# Substitutions in a minibinder against a phage integrase SAM-like domain

The target was a phage integrase SAM-like domain-containing protein from Maribacter.

Target sequence: MFAKYLGKEEKKQEYVISYFEKFLSKQSKLIGKDLKLSTWKKSEYVCSDLRAFIESSYREKDYPFDKLNQSFLDDFEYFLKTEKNQKQVTINKAIQRFRKPINLSSIKT

Starting binder: MSDLEEIVDDIFDRILEIVDRRNIPNKPEIERILSKLEERAEEKLKNPGGNSKSEIMIIIFEALIILADIV

Computed backbone of the complex, before any changes:
């Protein structure tokens, strides 16, 4: 349980996804001025990856900022590696479908 | 802000360790950028103002974006 009674009245709990979304919202006002849309989209993808990671690994919608540590980083890196490998495999399968199908028989030996 | 200082130390130590062991292009430049981000966070920790925690959280998000980009 987190709204920790030890957190005291002055110490409000900040959450990673909630705060990241506020950051993205503020940054979006700079698109076309000091910030390219593509740069902002990259940040949005990272927030989406963090959200998916938190839900997958902790079955939570968000994560307390005060609990960030090295284990969190290791697990997030592993999640990203796994996601990247799945995307690469999917892309490779799509490419093979557009190429000539005849090479399937050469695999058998 | 000792809790926040510990978070900053843990995050940047680990991200730099991840960068060090990976075979990535432009590793020295990425390490320099991460070191500058850490310096900015440490300056906010030493000179706290009303928004120091939010500024440090943003710096950590910038570091996480770099991590995701190199993985």
């Amino acid at each position: 349980m987190f709204a920790k009674y030890l957190g005291k009245e002055e110490k409000k709990q900040e959450y990673v996804i909630s705060y990241f979304e506020k950051f993205l919202s503020k940054q979006s006002k700079l698109i076309g001025k000091d910030l390219k849309l593509s740069t902002w989209k990259k940040s949005e993808y990272v927030c989406s990856d963090l959200r998916a990671f938190i839900e997958s690994s902790y079955r939570e919608k968000d994560y307390p900022f005060d609990k960030l540590n090295q284990s969190f980083l290791d697990d997030f890196e592993y999640f990203l590696k796994t996601e990247k490998n799945q995307k690469q495999v999917t892309i490779n399968k799509a490419i093979q479908r557009f190429r000539k199908p005849i090479n399937l028989s050469s695999i058998k030996t | 802000m000792s809790d926040l200082e510990e978070i900053v130390d843990d995050i940047f130590d680990r991200i730099l360790e991840i960068v060090d062991r990976r075979n990535i292009p432009n590793k020295p430049e990425i390490e320099r950028i991460l070191s500058k981000l850490e310096e900015r966070a440490e300056e906010k920790l030493k000179n706290p103002g009303g928004n120091s925690k939010s500024e440090i959280m943003i710096i950590i998000f910038e570091a996480l974006i770099i991590l995701a980009d190199i993985v």

All structures and binding effects here were computed rather than measured, so however plausible, they remain predictions.

## Helix 3 and its surroundings

The first candidate was D3L+I65L. Binder Asp3 had no lasting contact, while Ile65 lay against target Phe20, Ser43 and Val46. Predicted affinity was lower, so the starting design remained the reference. Leu3 reached target Asp66, but Leu65 lost Phe20, perhaps because leucine branches differently.

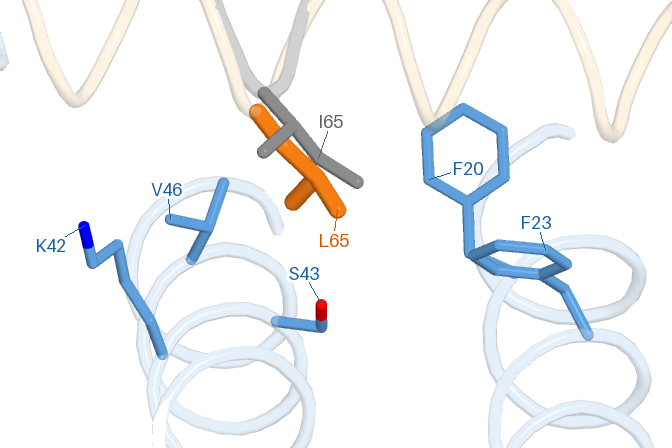
I65L beside target Phe20, Ser43 and Val46, with the old side chain gray, the new one orange and target residues blue. Only one of the repeated predictions is pictured each time, with dashes for its possible hydrogen bonds; the discussion ignores those that don't recur across predictions.

In K53R+M57I+L64I, binder Lys53 had paired with target Asp66, Met57 had touched Glu14, Tyr19 and Phe65, and Leu64 had only grazed Val46, Leu50 and Leu73. This candidate was superior by the score and became the reference. Arg53 formed a salt bridge with target Glu14, Ile57 kept methionine's partners, and Ile64 met Phe76. Binder Phe61 traded target Phe23 for Val16 and Phe65. Better nonpolar packing may have helped, though no substitution was tested alone.

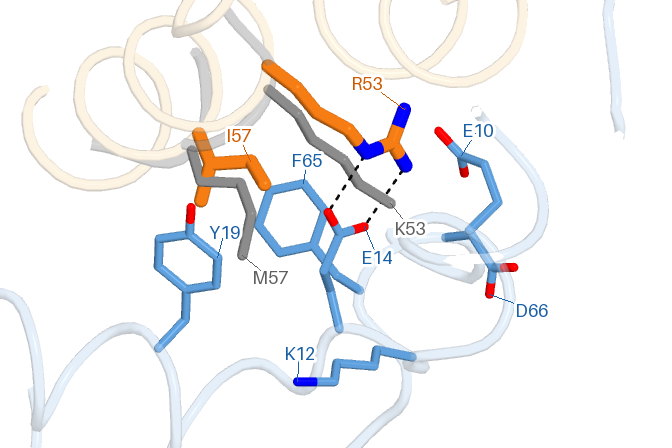
M57I and K53R near target Glu14, Tyr19, Phe65 and Asp66.

R14E+I65M+L67I changed binder Arg14, which lay along target Gln70 and Leu73 and paired with Asp74, together with Ile65 and Leu67, which skimmed target Leu73 and Phe76. Predicted affinity fell sharply, and no reliable binding mode emerged. Placing a carboxylate beside target Asp74 was a plausible cause.

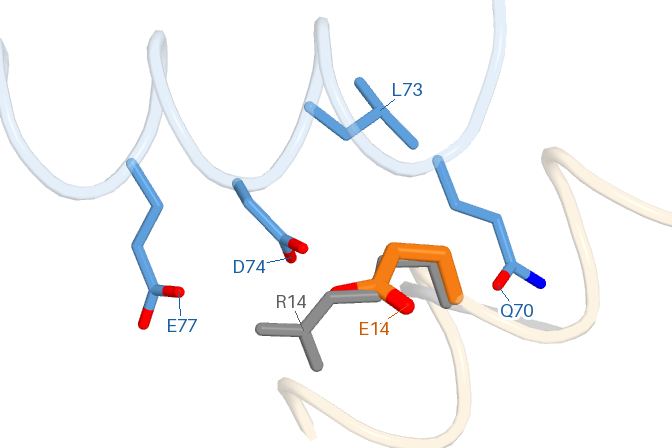
R14E overlaid on the earlier pose, near target Gln70, Leu73 and Asp74.

Next came F61I+D69S. Binder Phe61 sat among target Val16, Tyr19, Phe20 and Phe65, and Asp69 formed a salt bridge with Lys42. The pair was far inferior by the score, and its placement was uncertain. Losing the charge pair may have mattered, but its effect could not be separated from that of removing the ring.

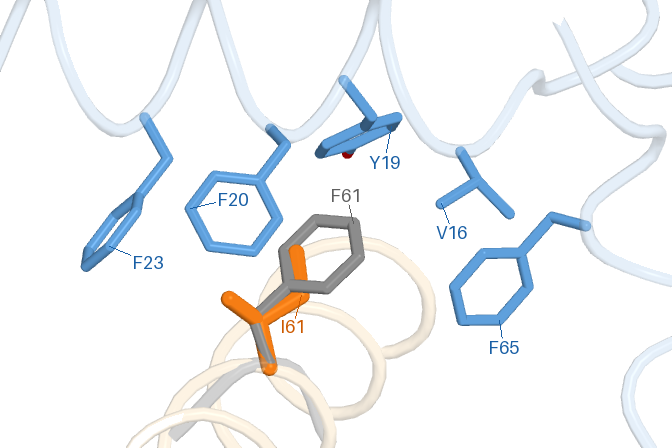
F61I overlaid on the earlier pose, among target Val16, Tyr19, Phe20 and Phe65.

F61W+I65A enlarged that same binder ring and shortened Ile65, the neighbour of target Phe20, Ser43 and Val46. Predicted affinity was much lower, again without a dependable pose. Tryptophan may have crowded the site, or alanine left a hollow.

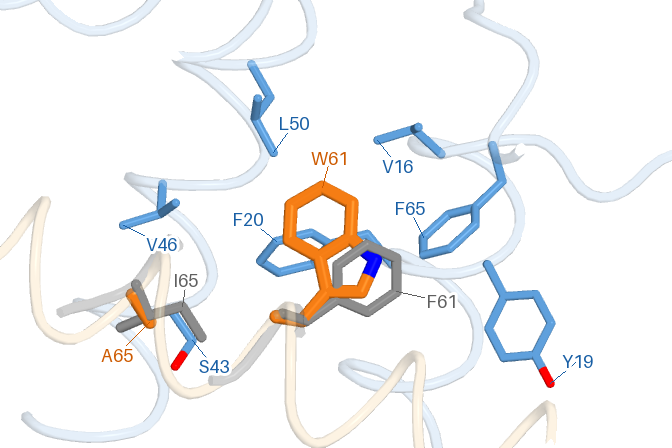
F61W and I65A overlaid on the earlier pose, near target Tyr19, Phe20, Val46 and Phe65.

## The face formed by helices 1 and 3

D3G+I64F replaced binder Asp3, now just brushing target Asp66, and Ile64, which rested on Phe76. The result was inferior by the score. Phe64 contacted target Leu68 and Leu73 instead, and binder Phe61 lost target Phe65. The larger ring may have disturbed nearby packing, and glycine may have loosened helix 1.

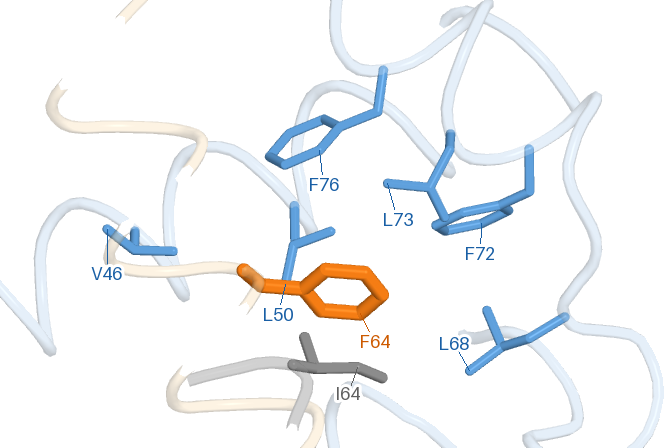
I64F near target Leu68, Leu73 and Phe76.

In I11M+R53Q+F61M, binder Ile11 had touched target Leu73, Arg53 had paired with Glu14, and Phe61 had occupied the aromatic patch around Tyr19 and Phe20. Predicted affinity was lower, and the binder docked differently. Met11 met target Tyr19 and Phe65, Gln53 hydrogen-bonded to Gln27, and Met61 reached Phe20, Leu50, Phe76 and Ile91. Flexible replacements and a lost salt bridge may have left the original arrangement poorly anchored.

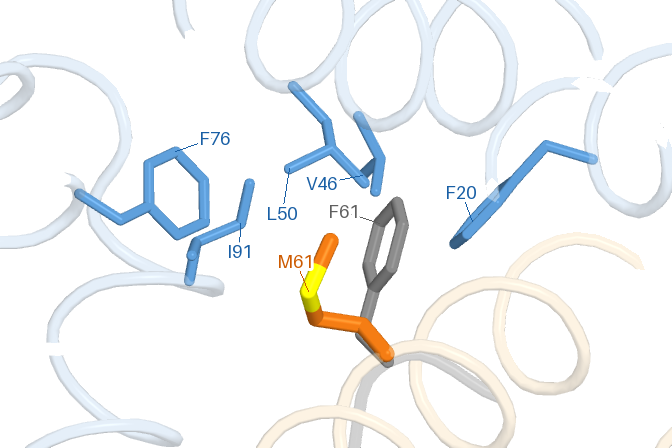
F61M with the old binder overlaid on the new pose, near target Phe20, Leu50, Phe76 and Ile91.

D3E+I18V+L67F altered binder Asp3 near target Asp66, Ile18 against Glu77, and the lightly engaged Leu67. It proved inferior by the score. Phe67 spread across target Leu73, Phe76 and Glu77, but Val18 hardly reached Glu77 and Glu3 found no partner. Binder Ile64 lost target Phe76, and Asp10 lost its backbone hydrogen bond with target Gln70. The new ring's contacts apparently did not repay these losses.

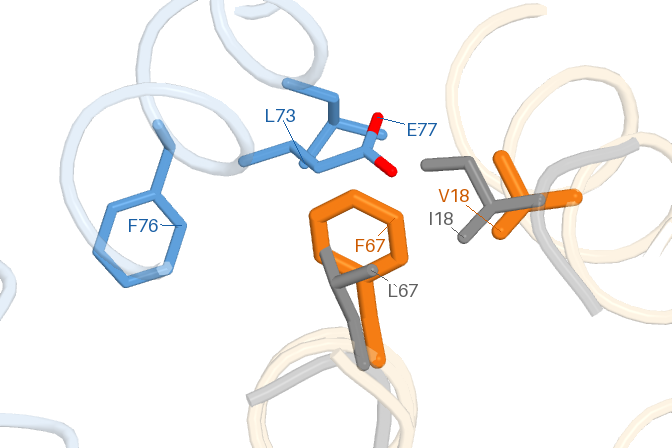
L67F and I18V beside target Leu73, Phe76 and Glu77.

I57M+I65F restored binder Met57 beside target Glu14, Tyr19 and Phe65, and put a ring in place of Ile65, next to Phe20, Ser43 and Val46. Predicted affinity dropped steeply. Both positions kept their partners, and Phe65 of the binder added target Phe23, so the contacts did not explain the loss.

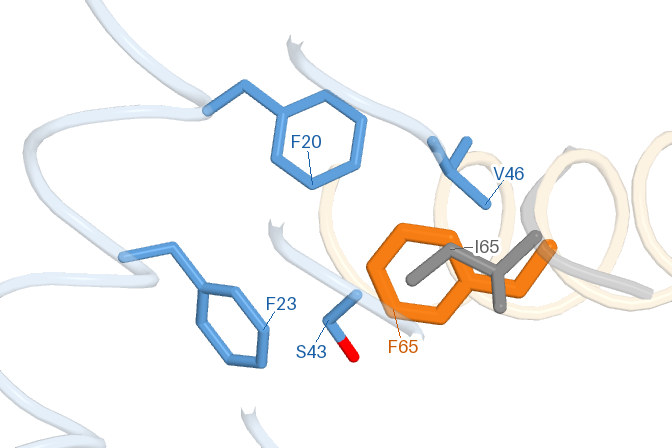
I65F among target Phe20, Phe23, Ser43 and Val46.

L4F+D13S+I65L changed binder Leu4, which touched target Phe65, Asp13, at the fringe of Gln70, and Ile65 once more. By the score, this candidate was inferior. The new residues kept the old partners, Leu65 this time including target Phe20. However, the Gln70 hydrogen bond from binder Asp10 vanished, as did Ile64's contact with target Phe76, suggesting a subtle shift in fit.

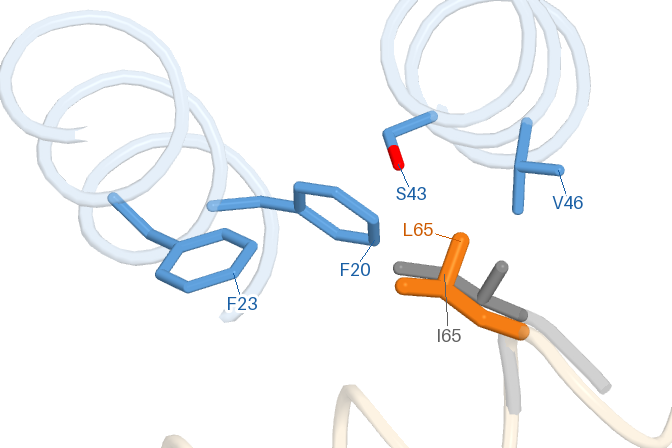
I65L beside target Phe20, Phe23, Ser43 and Val46.

In D10Q+F61I, binder Asp10 had lain against target Gln70 and made a backbone hydrogen bond with it, while Phe61 had touched Val16, Tyr19, Phe20 and Phe65. Predicted affinity was higher, and this became the reference. Gln10 preserved the Gln70 contacts, and Ile61 retained Tyr19 and Phe20. Binder Ser54 gained a hydrogen bond to target Tyr19, Glu62 met Phe23, and Ala68 met Phe76. A smaller residue at 61 may have let helix 3 settle differently. Since F61I had fared badly alongside D69S, its effect seemed to depend on the accompanying substitution.

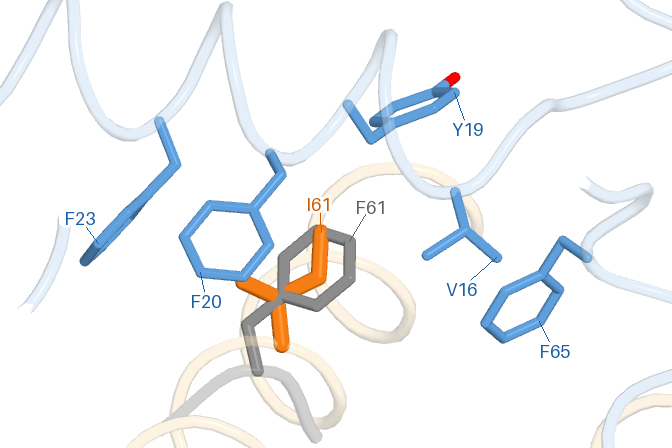
F61I among target Val16, Tyr19, Phe20, Phe23 and Phe65.

## The periphery and the Leu73 patch

N23D+K44L+S52T involved binder residues with no persistent target contact. Predicted affinity was essentially unchanged, and the reference stayed. The replacements also remained clear of the target, which probably explained the indifference.

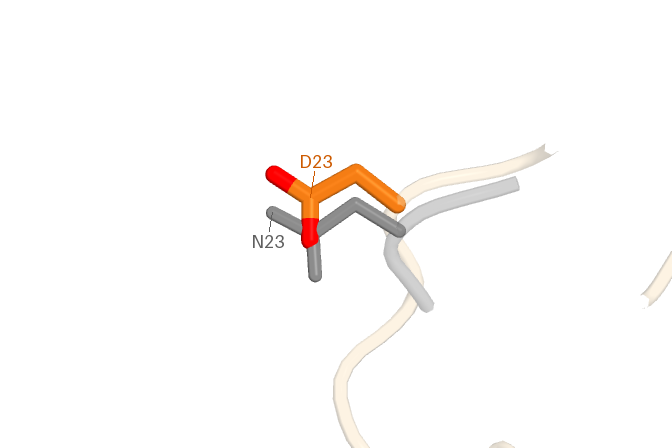
N23D, with no target residue close enough to draw.

I11V+R14H+I60V shortened binder Ile11, against target Leu73, and Ile60, against Phe65. It also replaced Arg14, which now hydrogen-bonded to Gln70 as well as pairing with Asp74. The candidate was inferior by the score. Both valines kept their partners, but His14 offered target Asp74 a hydrogen bond in place of the salt bridge, and binder Gln10 and Ile15 each lost an interaction. Histidine, shorter and mostly neutral, was probably a poor stand-in for arginine.

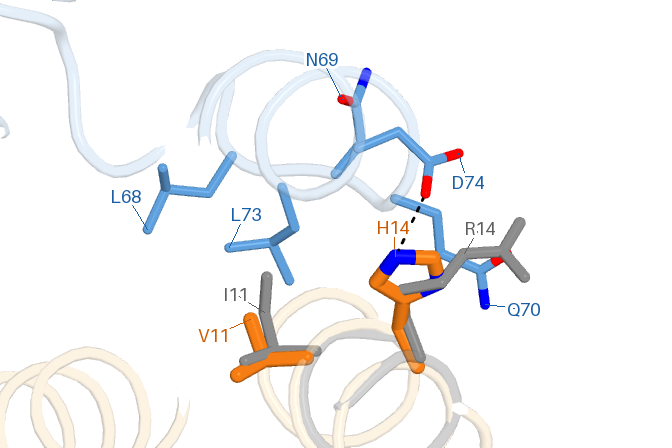
R14H and I11V near target Gln70, Leu73 and Asp74.

M1P+E6K changed the binder's N-terminal region, where neither residue engaged the target. The score put it level with the reference, and it was not kept. Pro1 and Lys6 likewise found no partners.

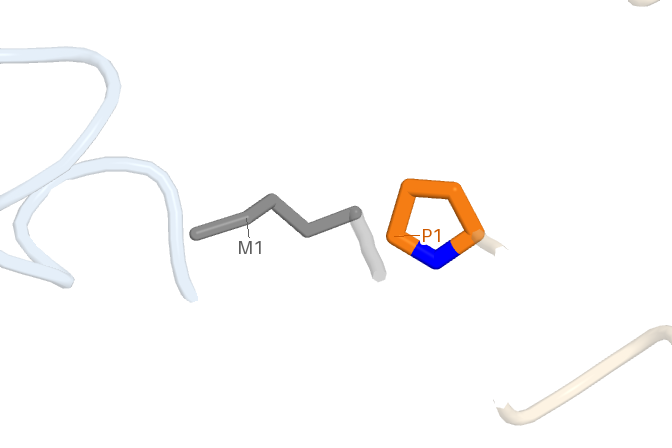
M1P, with no target residue near enough to show.

In I11V+S54E, binder Ile11 had touched target Leu73, and Ser54 had hydrogen-bonded to Tyr19. Predicted affinity hardly moved, so the reference stood. Val11 kept Leu73, while Glu54 leaned on Tyr19 and formed a salt bridge with target Lys26. The new charge pair may simply have offset the lost hydrogen bond.

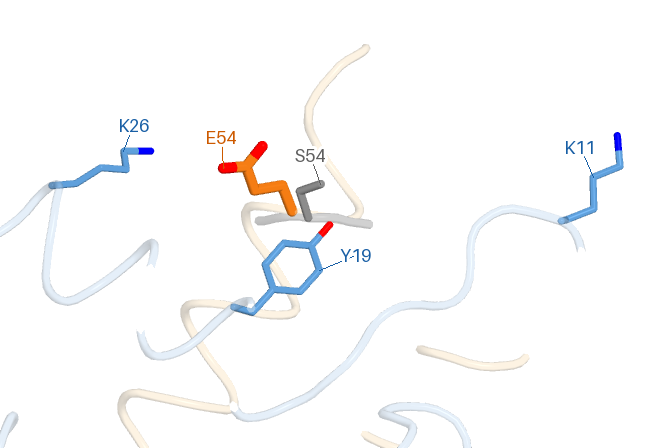
S54E near target Tyr19 and Lys26.

R14Q+D69I removed the charges of binder Arg14, the partner of target Asp74, and Asp69, by now only marginally touching Lys42. Predicted affinity was far lower, and the model could not place the binder reliably. This echoed earlier candidates that changed either position, though neither was ever changed alone.

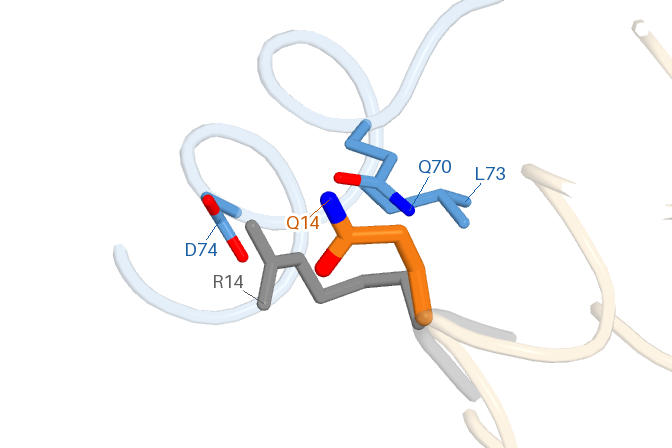
R14Q overlaid on the earlier pose, near target Gln70, Leu73 and Asp74.

I11V+S35D combined the shortening of binder Ile11, beside target Leu73, with a change at Ser35, on helix 2 and clear of the target. It was markedly inferior by the score and lacked a trustworthy pose. The contacts gave no explanation. Val11 had been tolerated alongside S54E, so Asp35, a poor helix former, may have unsettled the fold.

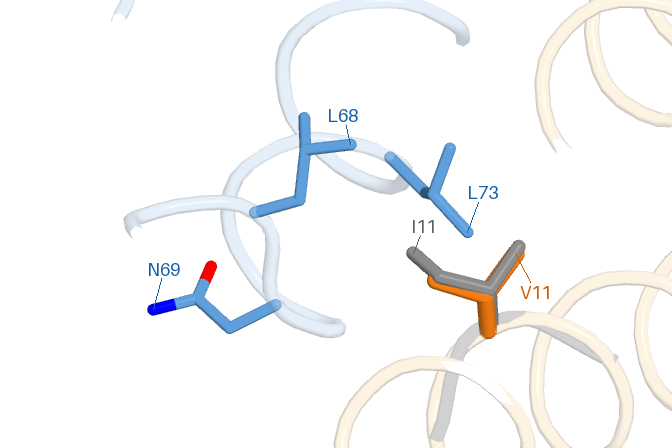
I11V overlaid on the earlier pose, near target Leu68, Asn69 and Leu73.

I11Y+S54M+L67Y replaced binder Ile11 and Leu67, both near target Leu73, and Ser54, the hydrogen-bond partner of Tyr19. Predicted affinity was much lower, and the binder adopted another pose. Tyr11 hydrogen-bonded to target Asp74 and the nearby backbone, Met54 touched Glu14, Tyr19 and Phe65, and Tyr67 met Glu77. The tyrosines were probably too bulky for the original arrangement.

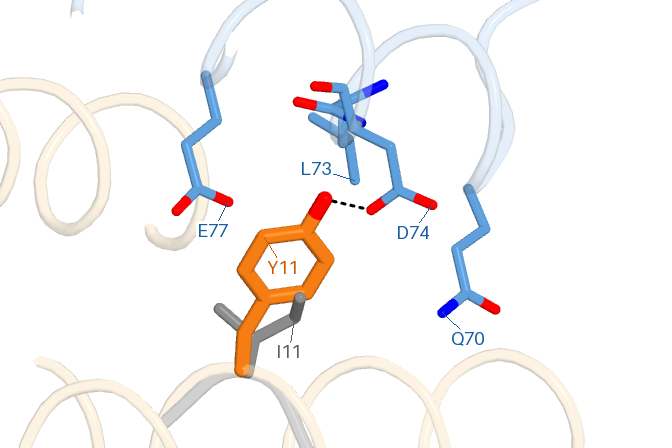
I11Y with the old binder overlaid on the new pose, near target Gln70, Leu73, Asp74 and Glu77.

## The interface as a whole

The best design carried D10Q+K53R+M57I+F61I+L64I. It was superior to the start by the score, and its interface was predicted with confidence.

Final binder: MSDLEEIVDQIFDRILEIVDRRNIPNKPEIERILSKLEERAEEKLKNPGGNSRSEIIIIIIEAIIILADIV

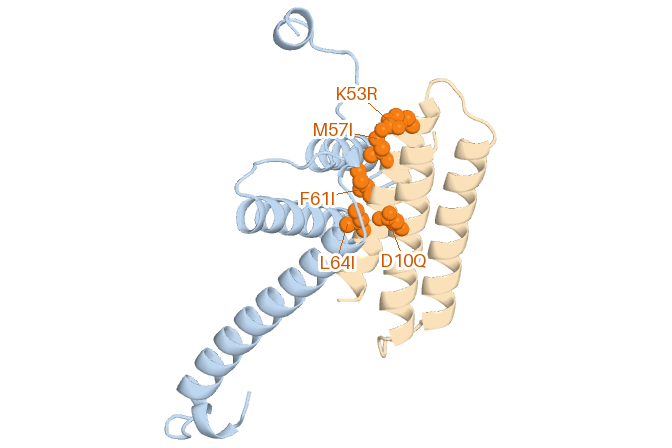
The final complex, with the target pale blue, the binder pale orange and the side chains that differ from the start as orange spheres.

The predictions favored compact nonpolar side chains on helix 3. Isoleucines at binder positions 57, 60, 61, 64 and 65 covered target Tyr19, Phe20, Phe23, Val46, Phe65 and Phe76. Every candidate that replaced Ile65 scored lower. On helix 1, a small branched residue at 11 suited target Leu73, and Gln10 maintained the hydrogen bond with Gln70.

Around this core, the models favored positive charges facing the target's acids: Arg14 with Asp74, Arg53 with Glu14, and the untested Arg21 and Arg22 with Glu77. Binder Asp69 seemed worth keeping near target Lys42, although that contact ended up faint.

The predictions argued against removing the charge at 14 and against bulky aromatics at 11, 64, 65 or 67, even where these added contacts. Positions away from the target offered no gain and were not always safe to change. Because substitutions always came in groups, these preferences remained inferences.